Designing a nanobody against a DUF7793 domain-containing protein

Target, a DUF7793 domain-containing protein from Aquaticitalea lipolytica: MFFGIAIDFPFVTENVMTKQIQLDRVKFWRDNGVLFCKVQNSDNGQVIKKDNINDYIKAITTLSNGEYYPLLIDFRDVDNKDTISQVRLLANNTELKSVILSKSFVVNSAFMQFMLVVLHGIYDPIIPNKVFKNFESAFQYSVEINQIFNAHS

Starting nanobody, numbered sequentially along the chain: QVQLVETGGGLVQTGGSLRLSCKASGRTSSLDIMGWFRQAPGKERDFVAKIDISLRRTTYADSVKGRFTISRDNASNMVYLLMNNLKPEDTAVYYCAATEYFIYNALSVEDYDYWGQGTQVTVSS

This is the structural model for those sequences.
Amino acid sequence: MFFGIAIDFPFVTENVMTKQIQLDRVKFWRDNGVLFCKVQNSDNGQVIKKDNINDYIKAITTLSNGEYYPLLIDFRDVDNKDTISQVRLLANNTELKSVILSKSFVVNSAFMQFMLVVLHGIYDPIIPNKVFKNFESAFQYSVEINQIFNAHS
Amino acid sequence: QVQLVETGGGLVQTGGSLRLSCKASGRTSSLDIMGWFRQAPGKERDFVAKIDISLRRTTYADSVKGRFTISRDNASNMVYLLMNNLKPEDTAVYYCAATEYFIYNALSVEDYDYWGQGTQVTVSS
């Protein structure tokens, strides 16, 4: 029951032509079972705002192509004064939680890591929010999350 | 936005050594991977070596492992390829390449955003 499917067509969309999505000062891509988000600094303050998050969710769902992946969000280029509020917006967004397996935030110092984890309380027991001071640790964690959830897919 | 310039190519006898240099200029703070490819006459451009800046990891093609060493000087935005025990099959144009974003297996030409002009390496018998 089935026939019309097999022929359809070109198939070939398995290699999605969309490899990255740039939304102003934020870039998204997927690689090695991990969704990445790199945030560029802005002289005019916050890049990530409540009004923008729906567009980011659309980019994430496009890149996920029907699957669920951990999200690694790189804030290393963002000024410390602008980092905490943007991390908290993403960490607390309910709609974003529904489309990903975890959120790993990469920041530029142990001080910023401490500020987010201890003082600003972004911990989430259901969809983990974790803060890393180096990219390698965030990537290793994200790969582990992907392997746990997607190993049999 | 980023420019890459290779130097250090030339003619060398089998068993010899060369060190290639790649100078990155422009908006280099955004770079995440830097590497080397080579193109032998009549062949496609093939991966040689890379450095993942964010992972602090080096990766080599099997054909050069143990003979070639890639390194990076963070202060000067220089990447080097030290090529020891050169063979005639290493003869190629060597290209420096870079990306602005992380890709774990950046082994293909399509993964790289920026390219240098190339430098010729010729290994004589």
């Amino acid at each position: 029951m089935f026939f019309g499917i097999a022929i359809d067509f070109p198939f070939v969309t398995e290699n999605v032509m969309t490899k990255q999505i740039q939304l102003d000062r934020v870039k998204f891509w997927r690689d090695n079972g991990v969704l990445f988000c790199k945030v560029q600094n802005s002289d005019n303050g916050q890049v990530i705002k409540k009004d923008n998050i729906n567009d980011y969710i659309k980019a994430i769902t496009t890149l996920s192509n029907g699957e669920y992946y951990p999200l690694l969000i790189d804030f290393r280029d963002v000024d410390n004064k602008d980092t905490i509020s943007q991390v908290r917006l993403l960490a607390n967004n309910t709609e974003l939680k529904s489309v990903i397996l975890s959120k790993s935030f990469v920041v530029n110092s142990a001080f910023m890591q401490f500020m987010l984890v201890v003082l600003h309380g972004i911990y989430d027991p259901i969809i983990p929010n974790k803060v890393f001071k180096n990219f390698e640790s965030a990537f290793q964690y994200s790969v582990e999350i992907n392997q746990i959830f997607n190993a049999h897919s | 936005q980023v420019q890459l310039v290779e130097t250090g190519g030339g003619l060398v006898q089998t068993g010899g050594s060369l060190r290639l240099s790649c100078k990155a200029s422009g908006r280099t703070s955004s770079l995440d991977i830097m590497g080397w490819f080579r193109q032998a006459p009549g062949k496609e451009r093939d991966f040689v070596a890379k450095i993942d800046i964010s992972l602090r990891r080096t990766t080599y093609a099997d054909s050069v492992k143990g003979r070639f060493t890639i390194s990076r000087d963070n202060a000067s935005n220089m990447v080097y390829l030290l090529m020891n025990n050169l063979k005639p099959e290493d003869t190629a144009v060597y290209y420096c390449a870079a990306t602005e974003y992380f890709i774990y297996n950046a082994l293909s030409v399509e993964d790289y955003d920026y390219w240098g002009q190339g430098t010729q390496v010729t290994v004589s018998s």

All structures and binding changes described here were predicted by computation, and none was confirmed by measurement.

1. The first mutant changed tyrosine 104 to leucine in CDR3. It was predicted to bind the target less well than the baseline, our starting nanobody. Tyr104 had made a backbone hydrogen bond to the target's Asp31 while lying against Asn32 and Phe139. With leucine, the complex could not be modelled reliably. Leucine can offer the same backbone, so the loss probably involved the ring and its fit against Phe139.

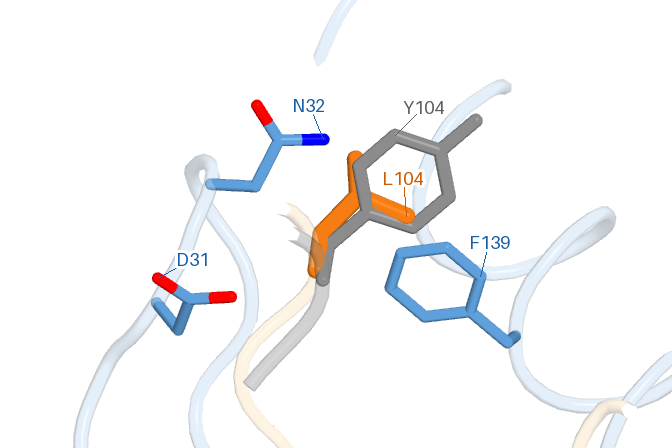
Tyrosine 104 to leucine beside Asp31, Asn32 and Phe139, with the old side chain gray, the new one orange and target residues blue. Only one of the repeated predictions is pictured each time, with dashes for its possible hydrogen bonds; a bond that most other predictions lack is treated as absent in the text.

2. Next came isoleucine 103 to proline, also in CDR3: likely a far poorer binder than the baseline. Ile103 had only grazed the target's Asp31, yet the mutant had no dependable placement. Both neighbors, Phe102 and Tyr104, bonded to a target strand through their backbones, and proline's constrained ring may have bent this stretch out of register.

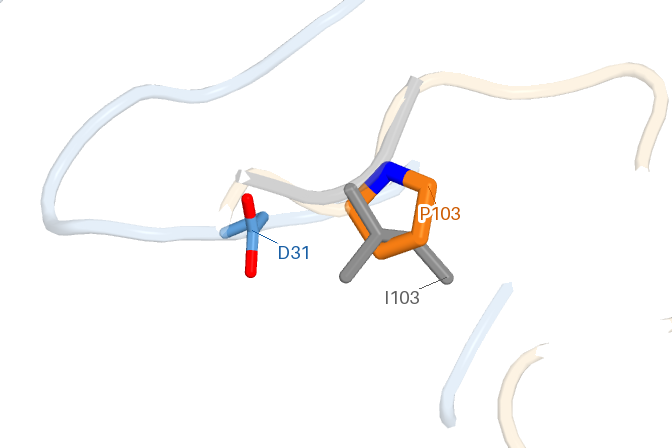
Isoleucine 103 to proline near the target's Asp31, overlaid on the baseline pose.

3. Introducing serine 29 to glycine in CDR1, with threonine 99 to serine and phenylalanine 102 to tyrosine in CDR3, sharply lowered the predicted affinity. The binding geometry became uncertain. Ser29 and Thr99 had made no lasting contact, whereas Phe102 had bonded through its backbone to the target's Trp29 and nestled against Phe36, Phe135 and Phe139. A hydroxyl among those rings was a plausible culprit, though this mutant could not separate the edits.

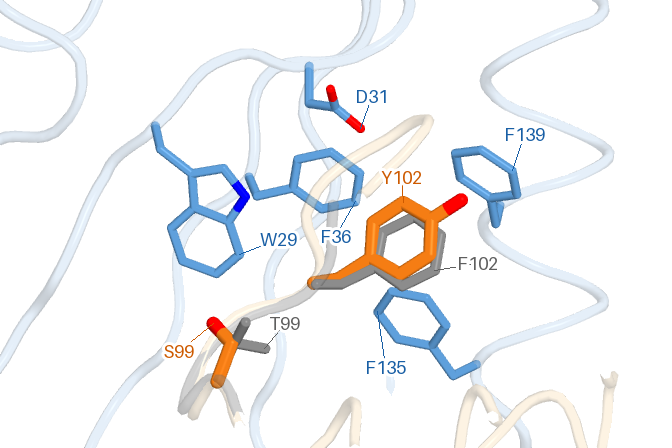
Phenylalanine 102 to tyrosine and threonine 99 to serine, overlaid on the baseline pose, with the target's Trp29, Asp31, Phe36, Phe135 and Phe139.

4. This mutant combined arginine 27 to leucine in CDR1 with tyrosine 101 to aspartate and tyrosine 104 to serine in CDR3. It was modelled as a much worse binder than the baseline, and no clear pose emerged. The binder's Arg27 had merely brushed the target's Gln40, but Tyr101 had covered the target's Lys27 and Trp29, and Tyr104 had rested on Asn32 and Phe139. Trading both rings for small polar groups presumably removed too much packing surface.

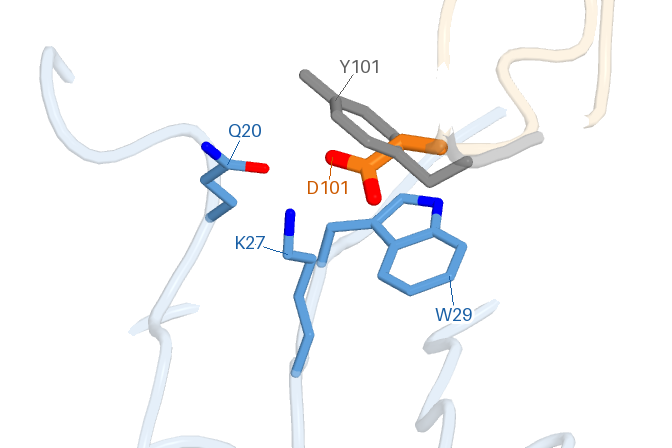
Tyrosine 101 to aspartate, overlaid on the baseline pose, with the target's Gln20, Lys27 and Trp29.

5. Then we had serine 30 to phenylalanine in CDR1, tyrosine 101 to leucine and phenylalanine 102 to tryptophan: likely a far poorer binder than the baseline. Ser30 had sat at the edge of the target's Lys38, while the other residues had packed on its aromatic surface. The mutant gave no trustworthy complex. Tryptophan may have been too large for the space among Phe36, Phe135 and Phe139, but either companion edit could have contributed.

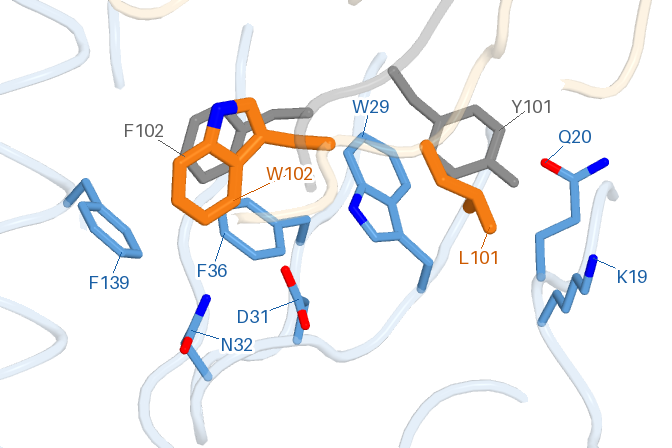
Phenylalanine 102 to tryptophan and tyrosine 101 to leucine, with the target's Lys19, Gln20, Trp29, Asp31, Asn32, Phe36 and Phe139.

6. Introducing tyrosine 101 to isoleucine on its own raised the predicted affinity. Isoleucine kept the packing on the target's Trp29 but released Lys27, which now formed a salt bridge with the binder's Glu100. The compact, nonpolar side chain seemed to cover the tryptophan while leaving the lysine room to find a partner. This mutant became the baseline.

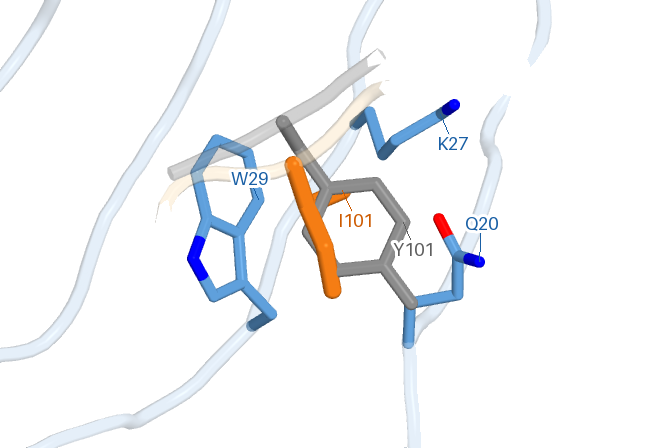
Tyrosine 101 to isoleucine beside the target's Gln20, Lys27 and Trp29.

7. The next mutant carried serine 30 to histidine, leucine 55 to phenylalanine in CDR2, and tyrosine 104 to tryptophan. It was predicted to bind less well than the baseline. His30 gained a backbone hydrogen bond to the target's Lys38 and packed on Gln40. Phe55 reached the target's Phe139 as well as Phe135 and Glu136, which leucine had already touched, and Trp104 kept the tyrosine's partners. The contacts looked richer and did not explain the decline.

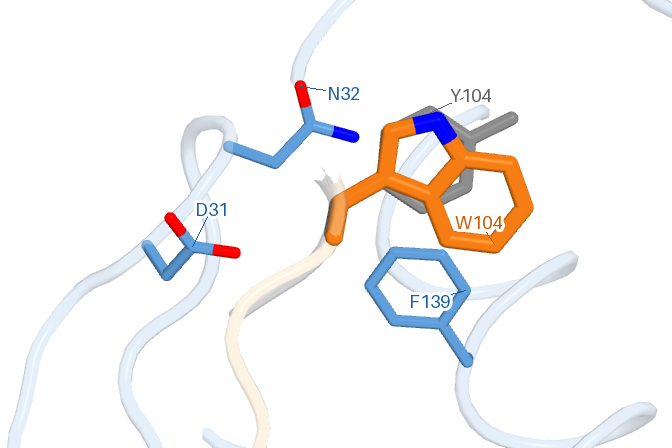
Tyrosine 104 to tryptophan beside the target's Asp31, Asn32 and Phe139.

8. Leucine 55 to proline in the binder was likely to bind far more poorly than the baseline. Leu55 had leaned on Phe135 and Glu136 in a target helix, and with proline the nanobody found no convincing position. Proline has less reach and restricts the backbone, so it may have both withdrawn that packing and reshaped CDR2.

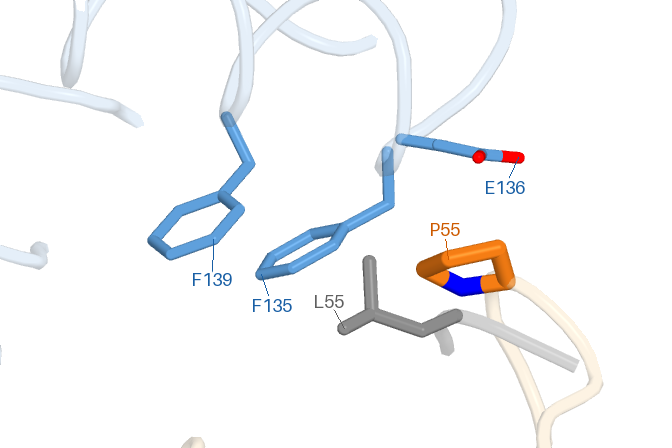
Leucine 55 to proline, overlaid on the baseline pose, with the target's Phe135, Glu136 and Phe139.

9. Introducing serine 54 to glycine in CDR2 left the predicted affinity about the same. Ser54 had hydrogen-bonded to the target's Arg76 and packed on Phe135, while glycine only skimmed these and Glu136. Elsewhere, the binder's Ser29 gained a hydrogen bond to Asp77, and its Asp32 paired with Lys38 while nearing the like-charged Asp74. These CDR1 contacts may have offset the loss. The baseline kept its serine.

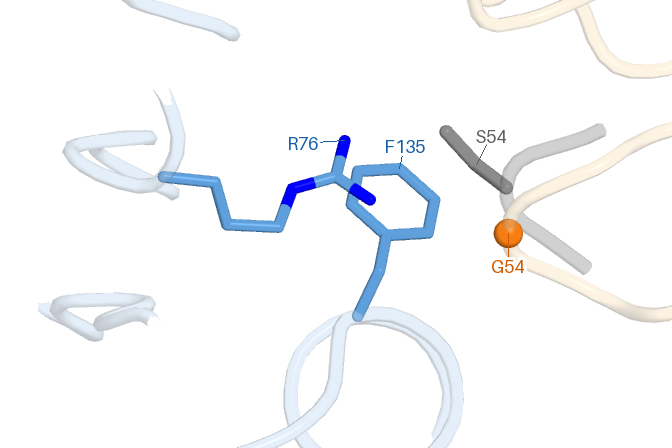
Serine 54 to glycine beside the target's Arg76 and Phe135.

10. Phenylalanine 102 to tyrosine then returned as a single edit, and it made a worse predicted binder than the baseline. The nanobody adopted a different pose, with Tyr102 against the target's Lys130, Phe132 and Tyr141. Its backbone bond to Trp29 and its place among Phe36, Phe135 and Phe139 were gone. That hydrophobic site apparently had no room, or no partner, for a hydroxyl.

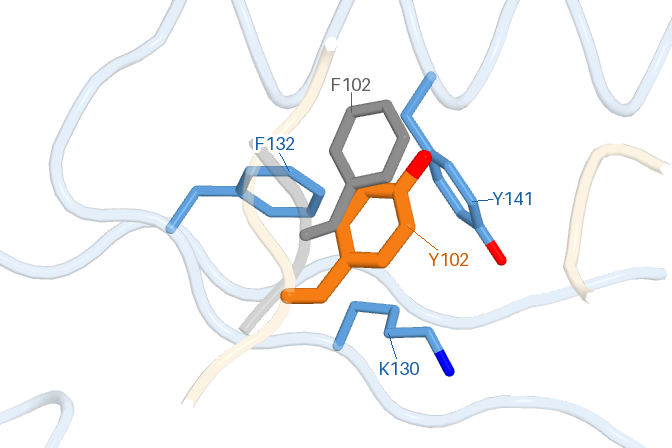
Phenylalanine 102 to tyrosine with the target's Lys130, Phe132 and Tyr141, the baseline binder overlaid on the mutant's pose.

11. Next was aspartate 111 to leucine, late in CDR3: likely a far poorer binder than the baseline. Asp111 had no stable contact with the target. Leucine just reached the target's Thr18, and the pose shifted. So little direct contact did not account for the large loss, though the aspartate might have helped shape its own loop.

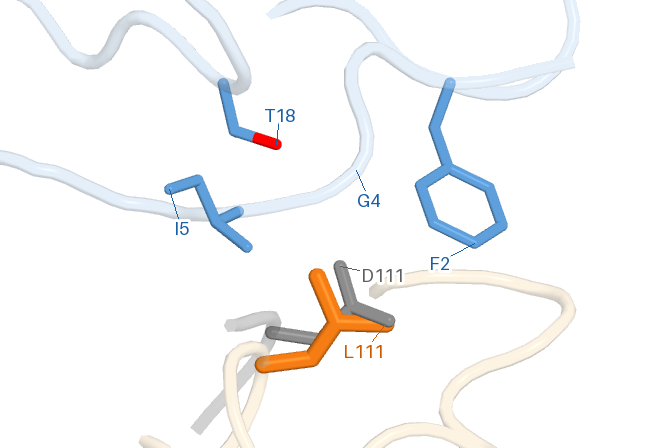
Aspartate 111 to leucine with the target's Phe2, Gly4, Ile5 and Thr18.

12. Introducing serine 54 to leucine greatly lowered the predicted affinity. In place of the serine's hydrogen bond to the target's Arg76 and its packing on Phe135, we had a complex that could not be placed with confidence. Glycine had been tolerated without that bond, so crowding by the larger side chain was the likelier cause.

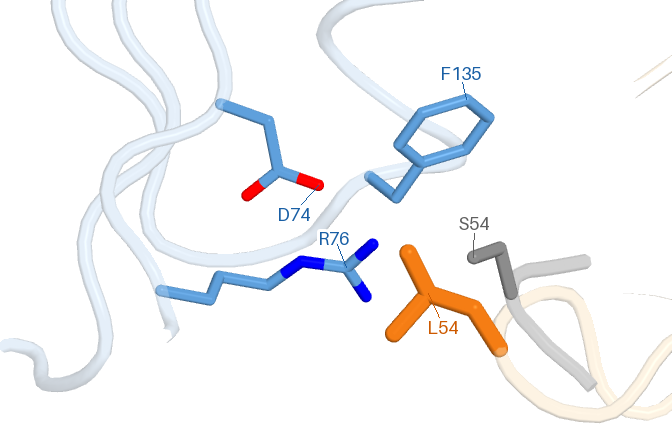
Serine 54 to leucine, overlaid on the baseline pose, with the target's Asp74, Arg76 and Phe135.

13. This mutant joined serine 30 to glutamate, serine 54 to proline and aspartate 111 to phenylalanine. It was predicted to bind about as well as the baseline, which stayed in place. In a shifted pose, Glu30 made a backbone hydrogen bond to the target's Lys38 but pressed against the like-charged Asp77. Pro54 kept Phe135 without bonding to Arg76, and Phe111 settled on Thr18. The binder's Asp32 gained salt bridges to Lys38 and Arg76, close to Asp74, while Glu100 lost its bridge to Lys27. Gains and costs seemed to cancel.

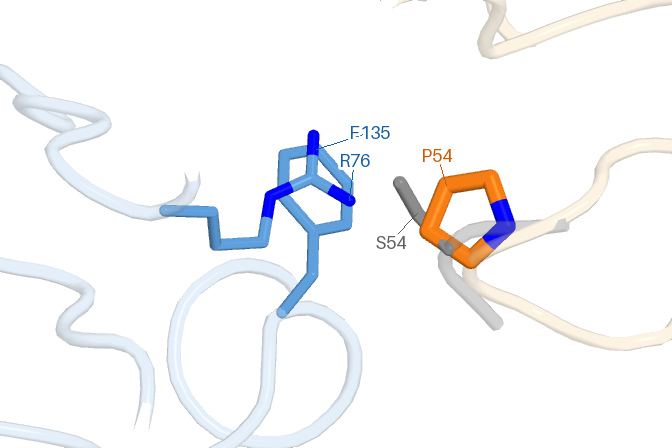
Serine 54 to proline beside the target's Arg76 and Phe135.

14. Serine 54 to threonine in the binder was expected to bind far more poorly than the baseline. Threonine still packed on the target's Phe135, but the Arg76 hydrogen bond disappeared, and the binder's Leu55 lost its own hold on Phe135. A new salt bridge from the binder's Asp111 to Lys19 evidently did not compensate. The extra methyl group may have nudged CDR2 out of position in a tight space.

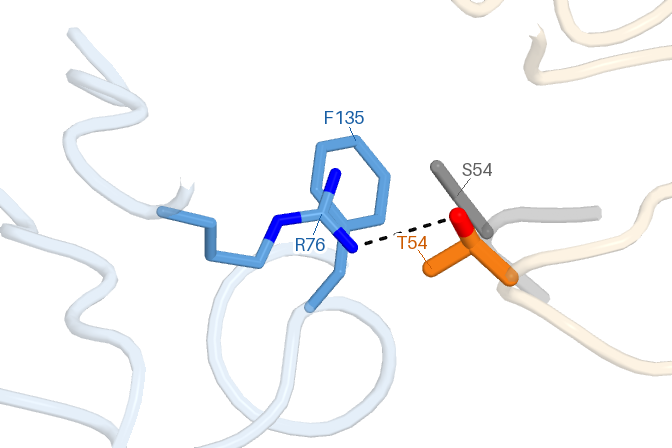
Serine 54 to threonine beside the target's Arg76 and Phe135.

15. Introducing serine 54 to proline, glutamate 100 to tyrosine and isoleucine 103 to leucine together raised the predicted affinity. Pro54 again packed on the target's Phe135 and gave up Arg76. Tyr100 replaced the salt bridge to Lys27 with a hydrogen bond and added a backbone bond to Lys38. Leu103 kept the packing on Asp31 and extended it to Thr18. The binder's Asp32 again bridged to Lys38 and Arg76, despite the nearby Asp74. The broader interface may explain the gain, but no edit could claim it alone, and all three passed into the new baseline.

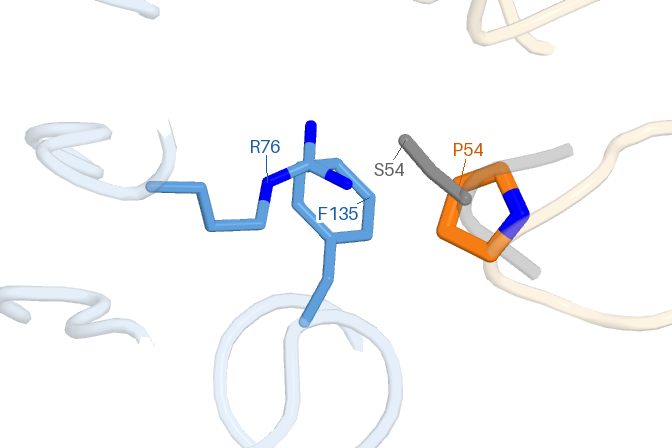
Serine 54 to proline with the target's Arg76 and Phe135.

16. With threonine 99 to leucine, near the base of CDR3, the nanobody was predicted to bind better than the baseline. Neither residue held a steady contact with the target, so the interface offered no direct explanation. Leucine may have supported the loop from within the binder. This edit was kept.

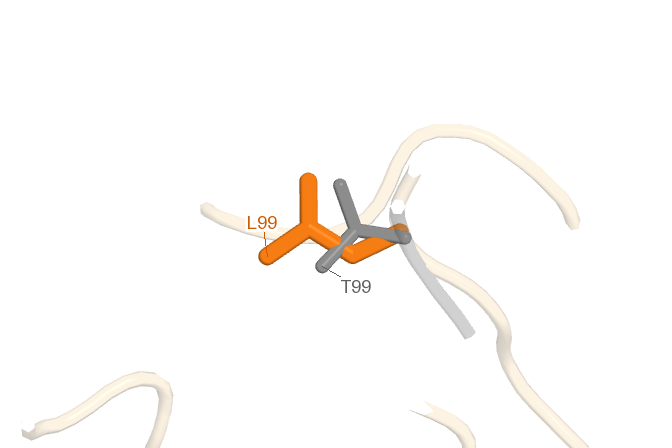
Threonine 99 to leucine, with no target residue near enough to draw.

That last mutant was the best overall, with a confidently modelled interface and far better predicted binding than the start. It carried Pro54, Leu99, Tyr100, Ile101 and Leu103.

Final nanobody: QVQLVETGGGLVQTGGSLRLSCKASGRTSSLDIMGWFRQAPGKERDFVAKIDIPLRRTTYADSVKGRFTISRDNASNMVYLLMNNLKPEDTAVYYCAALYIFLYNALSVEDYDYWGQGTQVTVSS

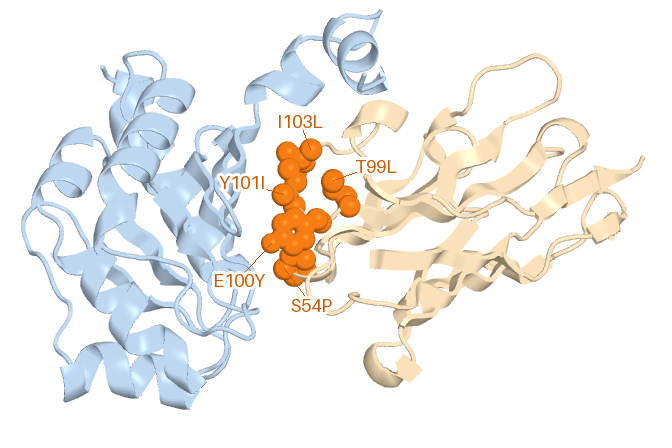
The whole final complex, with the target pale blue, the binder pale orange and side chains that differ from the start as orange spheres.

So what did this target want? The predictions favored a CDR3 that bonded through its backbone to the target's strands, with binder positions 100, 102 and 104 meeting Lys38, Trp29 and Asp31. They favored phenylalanine at 102, among the target's Phe36, Phe135 and Phe139, and tyrosine at 104, against Asn32 and Phe139. At 101, compact, nonpolar isoleucine suited the target's Trp29 and finally also touched Gln20 and Lys27. Tyrosine at 100 and leucine at 103 were supported only as part of a group, while leucine at 99 helped without a steady target contact.

In CDR2, the predictions favored leucine at 55 against the target's helix and a compact residue at 54: serine, glycine or, in combination, proline. CDR1 supplied polar contacts in the final model, with the binder's Asp32 bridging to Lys38 and Arg76, Ser29 bonding to Asp77 and Ser30 to Lys38. Like charges remained close there, binder Asp32 to target Asp74 and binder Arg27 to target Arg25.

The predictions argued against proline at 55 or 103, leucine or threonine at 54, tyrosine at 102, and leucine at 104 or 111. They also warned against choosing bulkier side chains simply because they touch more of the target.